User: The target is the CRISPR system Cms protein Csm2 from Desulfobacterales.

Target sequence: MRVADEIKAHFDKNKNHQFGDVPASTIVKWAESCKFKERQLTPTQMRRFYDAIRGVWDDPKMKNMADGDKLEEMFLARLIFLRPAFAGAVRKNKIPPAFKEIMDQSIQKVKKKKDMYKFVKFFEAIIQYAE

Starting minibinder: MSEKEVDKKAKSIISKLNGDEFDKIISSPAYSDKKEREEKKKDYEEAISDFDENGDEDEEYKGLLKIFKRILKLLIEELEKSLKK

Predicted complex (target, then binder):
């Protein structure tokens, strides 16, 4: 089963969960299962998207939030606008469609600070397991 | 949420976006050459289509997507005006 399908299935079974509710072991398993290779997902593209995600996470307003706080619309906007960037990158053959699908499924489950934290850790794990 | 409320929120978000951060991910027409503006318009059009295909199971997220689709449409309109100059 594709990782994007596994993510969707998880939330179909756990309808009240957001990304922060996913156990750390499950996050690692999903990231490990991605197995993206350097030719498919270059360090340049990974750094581009990681820098954007870290920019949201490292924002002083984010650091001042409690884990259960809902993200402000501006933070949600910055995350959701990664989706057009992924679409363009797929069209230009810079990232695989599977990566975009995984990110799209994950981003829609980021509503609170704790969800953002787990999403950052998921992204980092994908980088760590990339070949 | 009414279309008027969606439009107001979309314009509010656009006005608050930091140019440098926003431009790294989602280009403003004010900062791109003609070829880049055309590519960004295509990116936004594809994203709107993707939002419809990978549709929302969550009512809160569905509301957010309405706002963000409106933002993308506004950005497309700005790109189109820019390309005619």
């Amino acid at each position: 089963m594709r990782v994007a399908d596994e993510i969707k299935a998880h939330f179909d079974k756990n309808k009240n969960h957001q990304f922060g509710d996913v156990p750390a072991s499950t996050i690692v398993k999903w990231a490990e299962s991605c197995k993206f290779k350097e030719r498919q997902l270059t360090p340049t593209q990974m750094r581009r998207f990681y820098d954007a995600i870290r920019g949201v996470w490292d924002d002083p307003k984010m650091k001042n939030m409690a884990d259960g706080d809902k993200l402000e619309e501006m933070f949600l906007a910055r995350l959701i606008f990664l989706r057009p960037a992924f679409a363009g990158a797929v069209r230009k053959n810079k990232i695989p469609p599977a990566f975009k699908e995984i990110m799209d499924q994950s981003i829609q489950k980021v509503k609170k600070k704790k969800d953002m934290y787990k999403f950052v850790k998921f992204f980092e794990a994908i980088i760590q397991y990339a070949e | 949420m009414s279309e008027k409320e969606v439009d107001k929120k979309a314009k509010s978000i656009i006005s608050k976006l930091n140019g440098d951060e926003f431009d790294k991910i989602i280009s403003s027409p004010a900062y791109s050459d003609k070829k880049e503006r055309e590519e960004k318009k295509k990116d936004y059009e594809e994203a709107i289509s993707d939002f419809d295909e990978n549709g929302d199971e969550d009512e809160e997220y569905k509301g957010l997507l309405k706002i963000f689709k409106r933002i993308l449409k506004l950005l497309i309109e700005e790109l189109e005006k820019s390309l005619k100059k």

Model: All structures and outcomes here are computed predictions, and none has been confirmed by experiment.

User: What happens with binder edits I26→V and F68→R?

Model: This mutant falls far behind the starting design, our reference, in the prediction. Originally, I26 touches target F81, while F68 in helix 4 lies against target A77, I80 and F81. The mutant has no reliable pose. A charge probably suits that hydrophobic patch poorly, though either edit could be responsible.

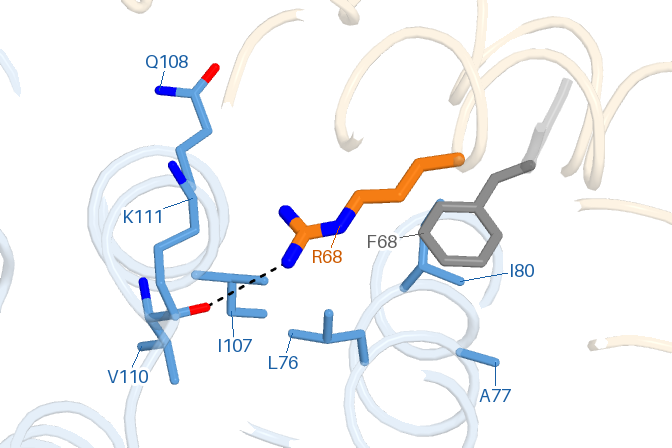
Binder edit F68→R near target A77 and I80, with the old side chain gray, the new one orange and target residues blue. The close-ups each come from a single predicted structure, whose polar contacts are dashed; the text follows the consensus of the predictions, so the two can differ.

User: What about K9→R with I25→K?

Model: The pair outperforms the reference in silico and replaces it. In helix 1, arginine keeps lysine's salt bridge to target E73. In helix 2, position 25 gives up its contact with target A52. Binder K42 and D50 also lose close approaches to like charges, target R91 and D104. That may help, but neither edit can be credited alone.

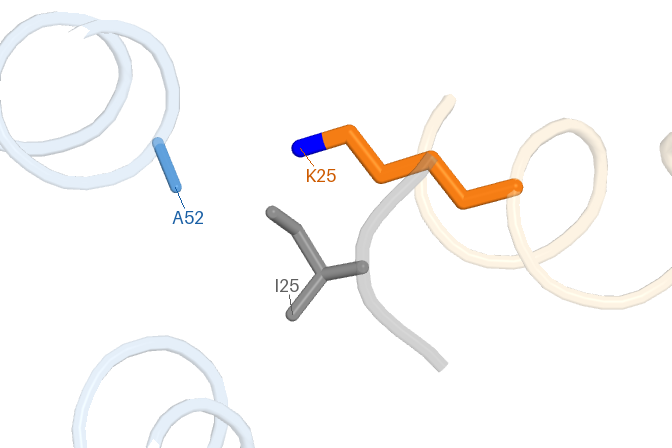
I25→K beside target A52, with the old binder overlaid on the new pose.

User: And K25→L with L64→V?

Model: Together they underperform in silico. L25 gains contact with target F81, while position 64 in helix 4 trades a glancing touch on target L76 for one on I80. Binder D50 pairs with target R83 but nears D104 again. These mixed changes leave the cause unclear.

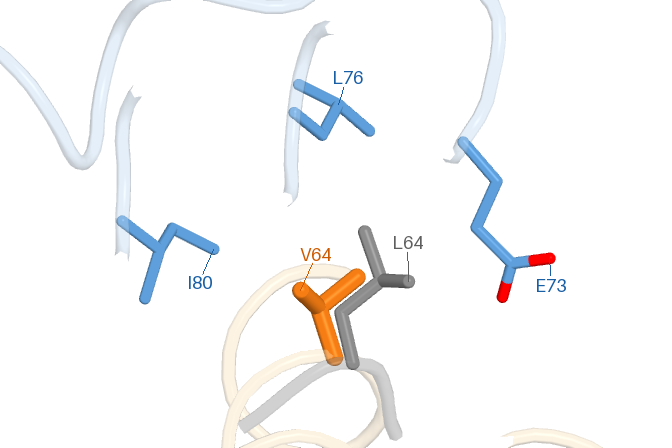
L64→V among target E73, L76 and I80.

User: How does D43→E fare?

Model: It comes out behind in the prediction. From helix 3, D43 rests on target P84 and forms a salt bridge with R91. Glutamate loses both and meets target G88 instead, suggesting that the same charge on a longer side chain fits less well.

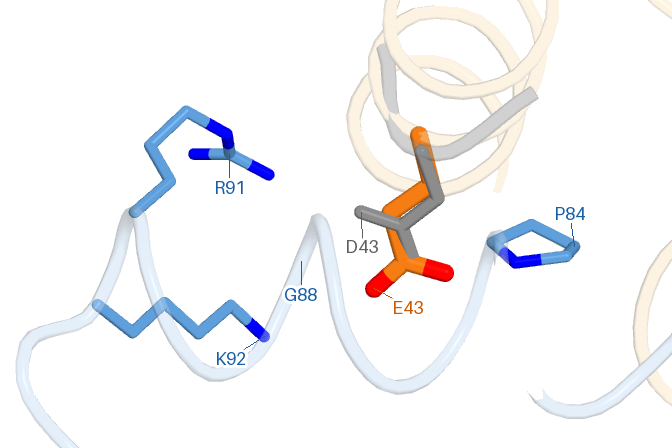
D43→E with target P84, G88 and R91.

User: Suppose we make R9→Y and L65→M?

Model: The mutant underperforms the reference in silico. Tyrosine only grazes target E73, so the salt bridge goes, as does binder I13's contact there. M65 in helix 4 settles against target I80, where leucine just brushed R83. The lost charge pair is a plausible cost, though it is not isolated.

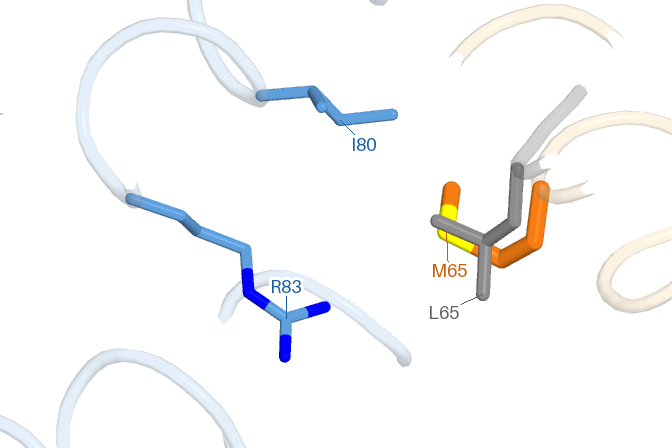
L65→M near target I80 and R83.

User: What does L72→G do?

Model: It comes out about level in the prediction, so the reference stays. Leucine in helix 4 leans on target F81, which glycine hardly reaches. The pose shifts, and binder D58 loses its salt bridge to target K111, while helix 3 gains contacts with target A87 and R83, perhaps compensating.

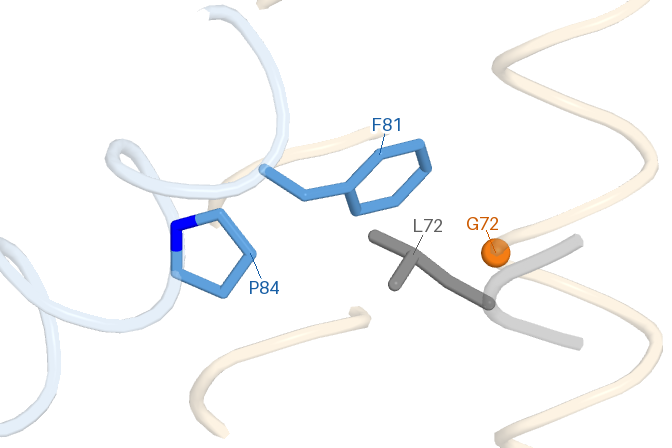
L72→G beside target F81 and P84.

User: And N54→E?

Model: This mutant outperforms the reference by a wide margin in silico and takes its place. The asparagine, in the loop after helix 3, has no lasting target contact. Glutamate forms a salt bridge with target R83, which apparently outweighs having both E54 and binder D50 near the negative target D104.

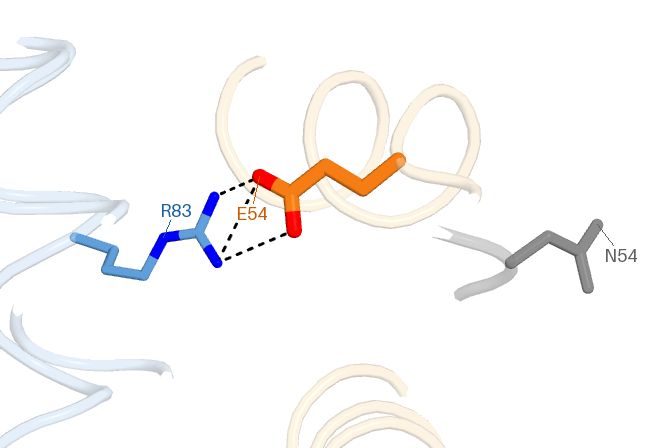
N54→E at target R83, with the old binder overlaid on the new pose.

User: What comes of K42→E?

Model: The edit underperforms in silico. Lysine in helix 3 lies against target R91, and glutamate makes a salt bridge with it. However, binder E39 switches its own bridge from R91 to target K92, and binder E46 stops packing on R91. The extra acid seems to compete for an arginine that already has partners.

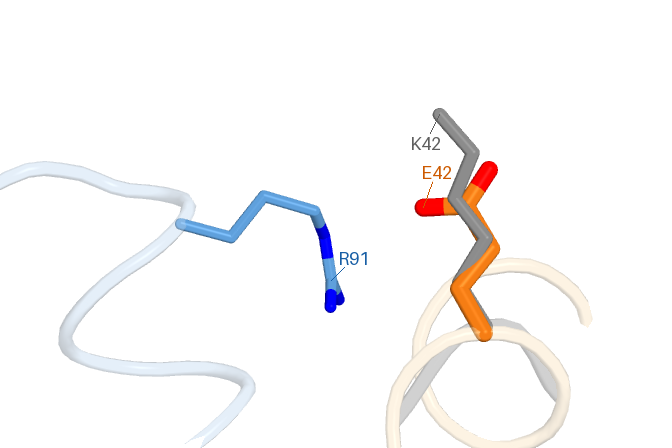
K42→E next to target R91.

User: How about F68→L with I71→L?

Model: The prediction puts this mutant far behind. L68 keeps target A77 and I80 but loses the aromatic contact with F81. L71, also in helix 4, reaches F81 where isoleucine had no steady contact. That is evidently no rescue, though the pair cannot show which edit costs more.

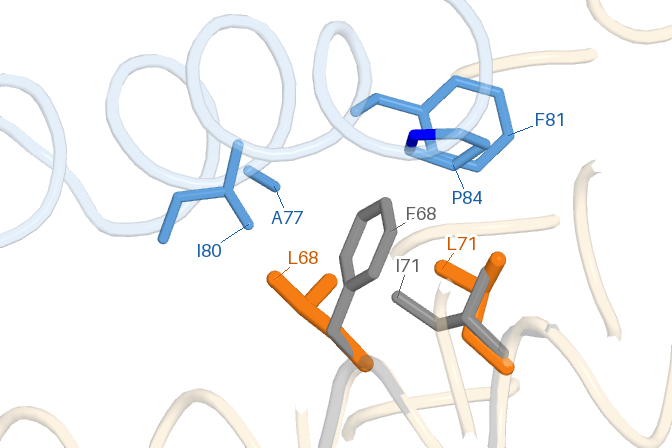
F68→L and I71→L with target A77, I80 and F81.

User: And F51→L with F68→L?

Model: They underperform heavily in silico. Position 68 again loses target F81. In helix 3, F51 packs against target R83, which leucine only skims, and binder Y61 loses its hydrogen bond to that arginine. Both rings may supply reach that leucine lacks.

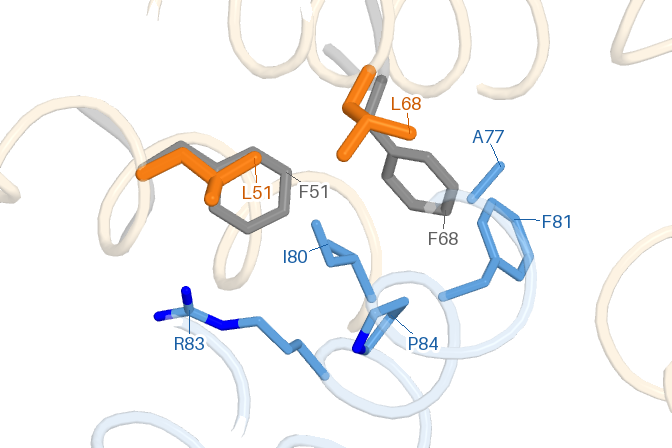
F68→L and F51→L with target I80, F81 and R83.

User: What is the effect of D20→Y?

Model: The mutant roughly ties in silico and is not carried forward. This loop position exchanges a salt bridge with target R78 for packing against M74 and R78, apparently an even trade.

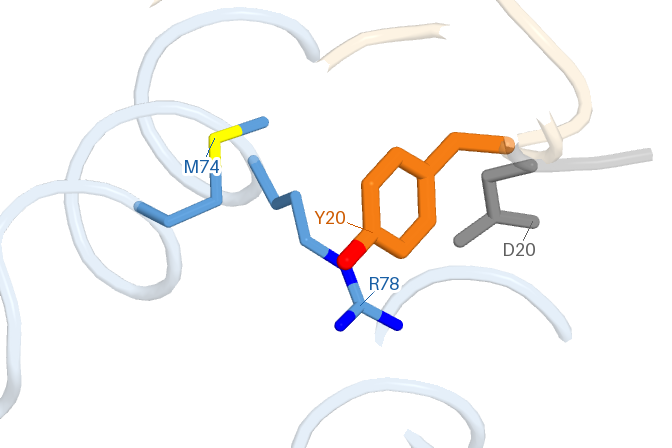
D20→Y beside target M74 and R78.

User: What about F68→L alone?

Model: It comes out far behind in the prediction. Leucine still touches target A77 and I80 but misses F81, and new helix 2 contacts with target R78 and A85 do not compensate. This edit could explain much of the loss in both pairs containing it. The site appears to need phenylalanine's size or ring as well as its hydrophobicity.

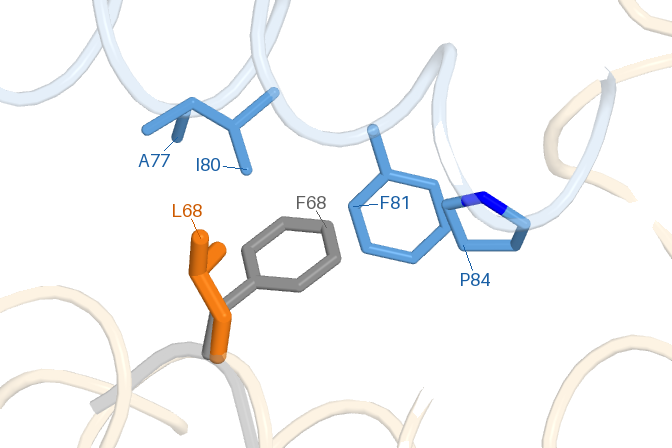
F68→L facing target A77, I80 and F81.

User: How do K11→Q and I71→L do together?

Model: They underperform by a large margin in silico. Position 11 in helix 1 stays off the target either way. L71 gains target F81, but binder I13, E46 and Y61 lose packing on target E73, R91 and I80, respectively. Leucine may disturb how the helices sit, although an indirect effect of Q11 remains possible.

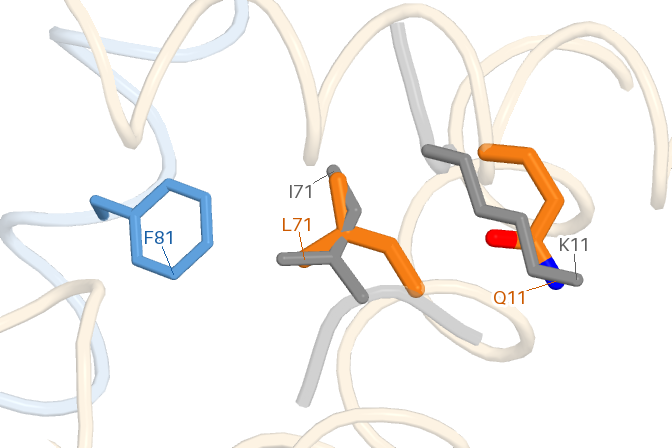
I71→L and K11→Q, with target F81.

User: And E60→R?

Model: In the prediction, it lands far behind the reference. E60 in helix 4 forms a salt bridge with target K70 and lies against K111. Arginine loses both, making a hydrogen bond to the backbone of target L71 instead. A positive charge is probably unwelcome near those lysines.

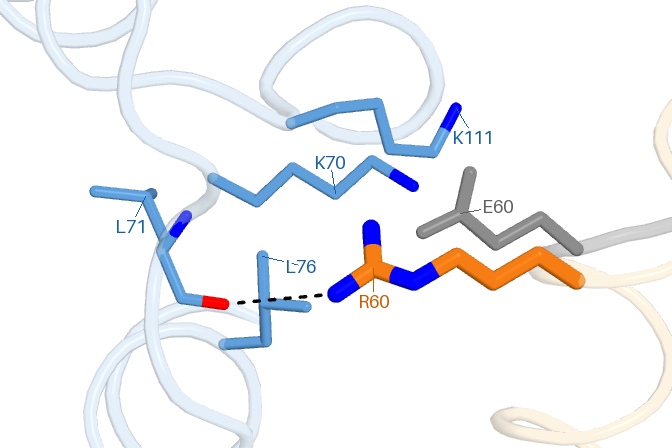
E60→R among target K70, L71 and K111.

User: What happens with D43→E plus D50→I?

Model: This mutant greatly underperforms in silico. E43 holds no stable target contact. I50 in helix 3 swaps a salt bridge with target K100 for packing on P84 and A87, and binder E39 lets go of target R91 and K92. The lost charge pairs likely matter, but since D43→E already hurts an earlier reference, isoleucine's share is uncertain.

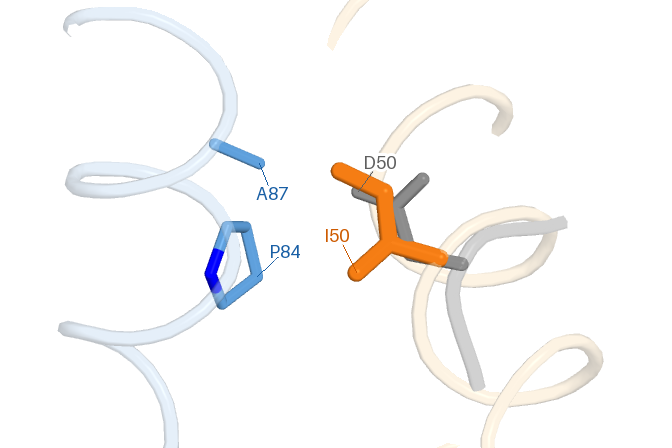
D50→I near target P84 and A87, with the old binder overlaid on the new pose.

User: Does K16→Q change anything?

Model: The prediction is essentially unchanged, and the reference stays. Both side chains pack from helix 1 against target M74, so the charge seems dispensable.

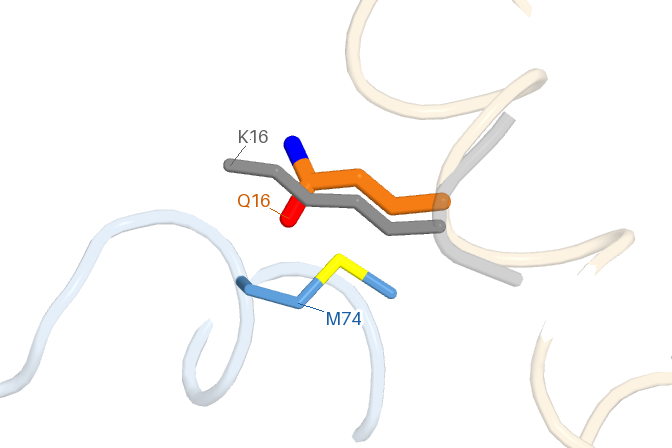
K16→Q against target M74.

User: And I71→L with L72→N?

Model: The pair comes out far behind in the prediction. In the reference, L72 touches target F81 and P84, while I71 makes no regular contact. The mutant yields no dependable pose. Polar asparagine may suit this patch badly, but glycine is tolerated there in an earlier reference, and every mutant with L71 fares poorly, so the blame is unsettled.

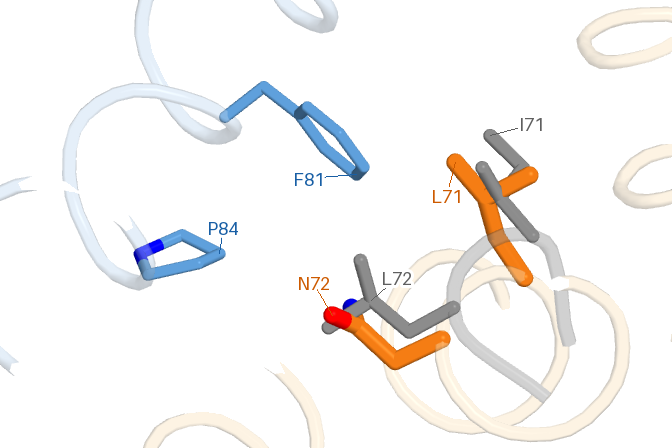
L72→N and I71→L near target F81 and P84.

User: Which design is best overall?

Model: The one carrying K9→R, I25→K and N54→E. It far outperforms the start in silico, with a confidently predicted interface.

Final sequence: MSEKEVDKRAKSIISKLNGDEFDKKISSPAYSDKKEREEKKKDYEEAISDFDEEGDEDEEYKGLLKIFKRILKLLIEELEKSLKK

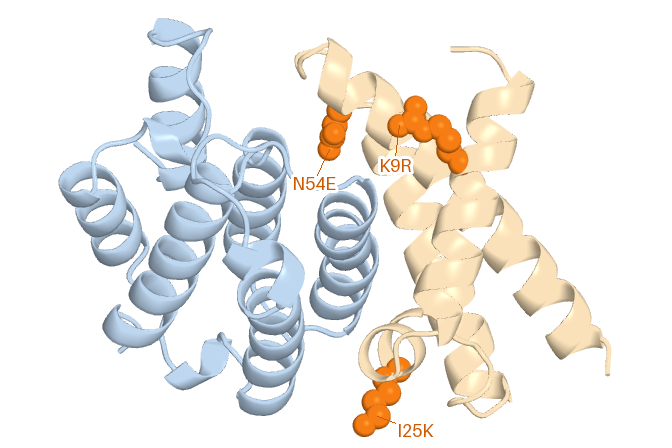
The final complex, with the target pale blue, the binder pale orange and side chains changed from the start as orange spheres.

User: What does this target want from a binder?

Model: The predictions favor a hydrophobic center ringed by well-placed charges. Binder F68 covers target A77, I80 and F81, with Y61, L64, L72 and L75 packing nearby. Around it, they favor acids facing the target's basic residues: E54 at R83, E60 at K70, and the short D43 at R91, alongside E39 and E46. Binder F51 and Y61 also engage target R83, while R9 pairs with target E73. Binder positions 16 and 20 tolerate the alternatives tried.

The predictions argue against shrinking F68 to leucine, lengthening D43, reversing the charge at 60 or crowding target R91 with another acid at 42. Leucine at 71 is also suspect, though never tried alone. A new contact is worth little if it displaces those already holding the modelled interface together.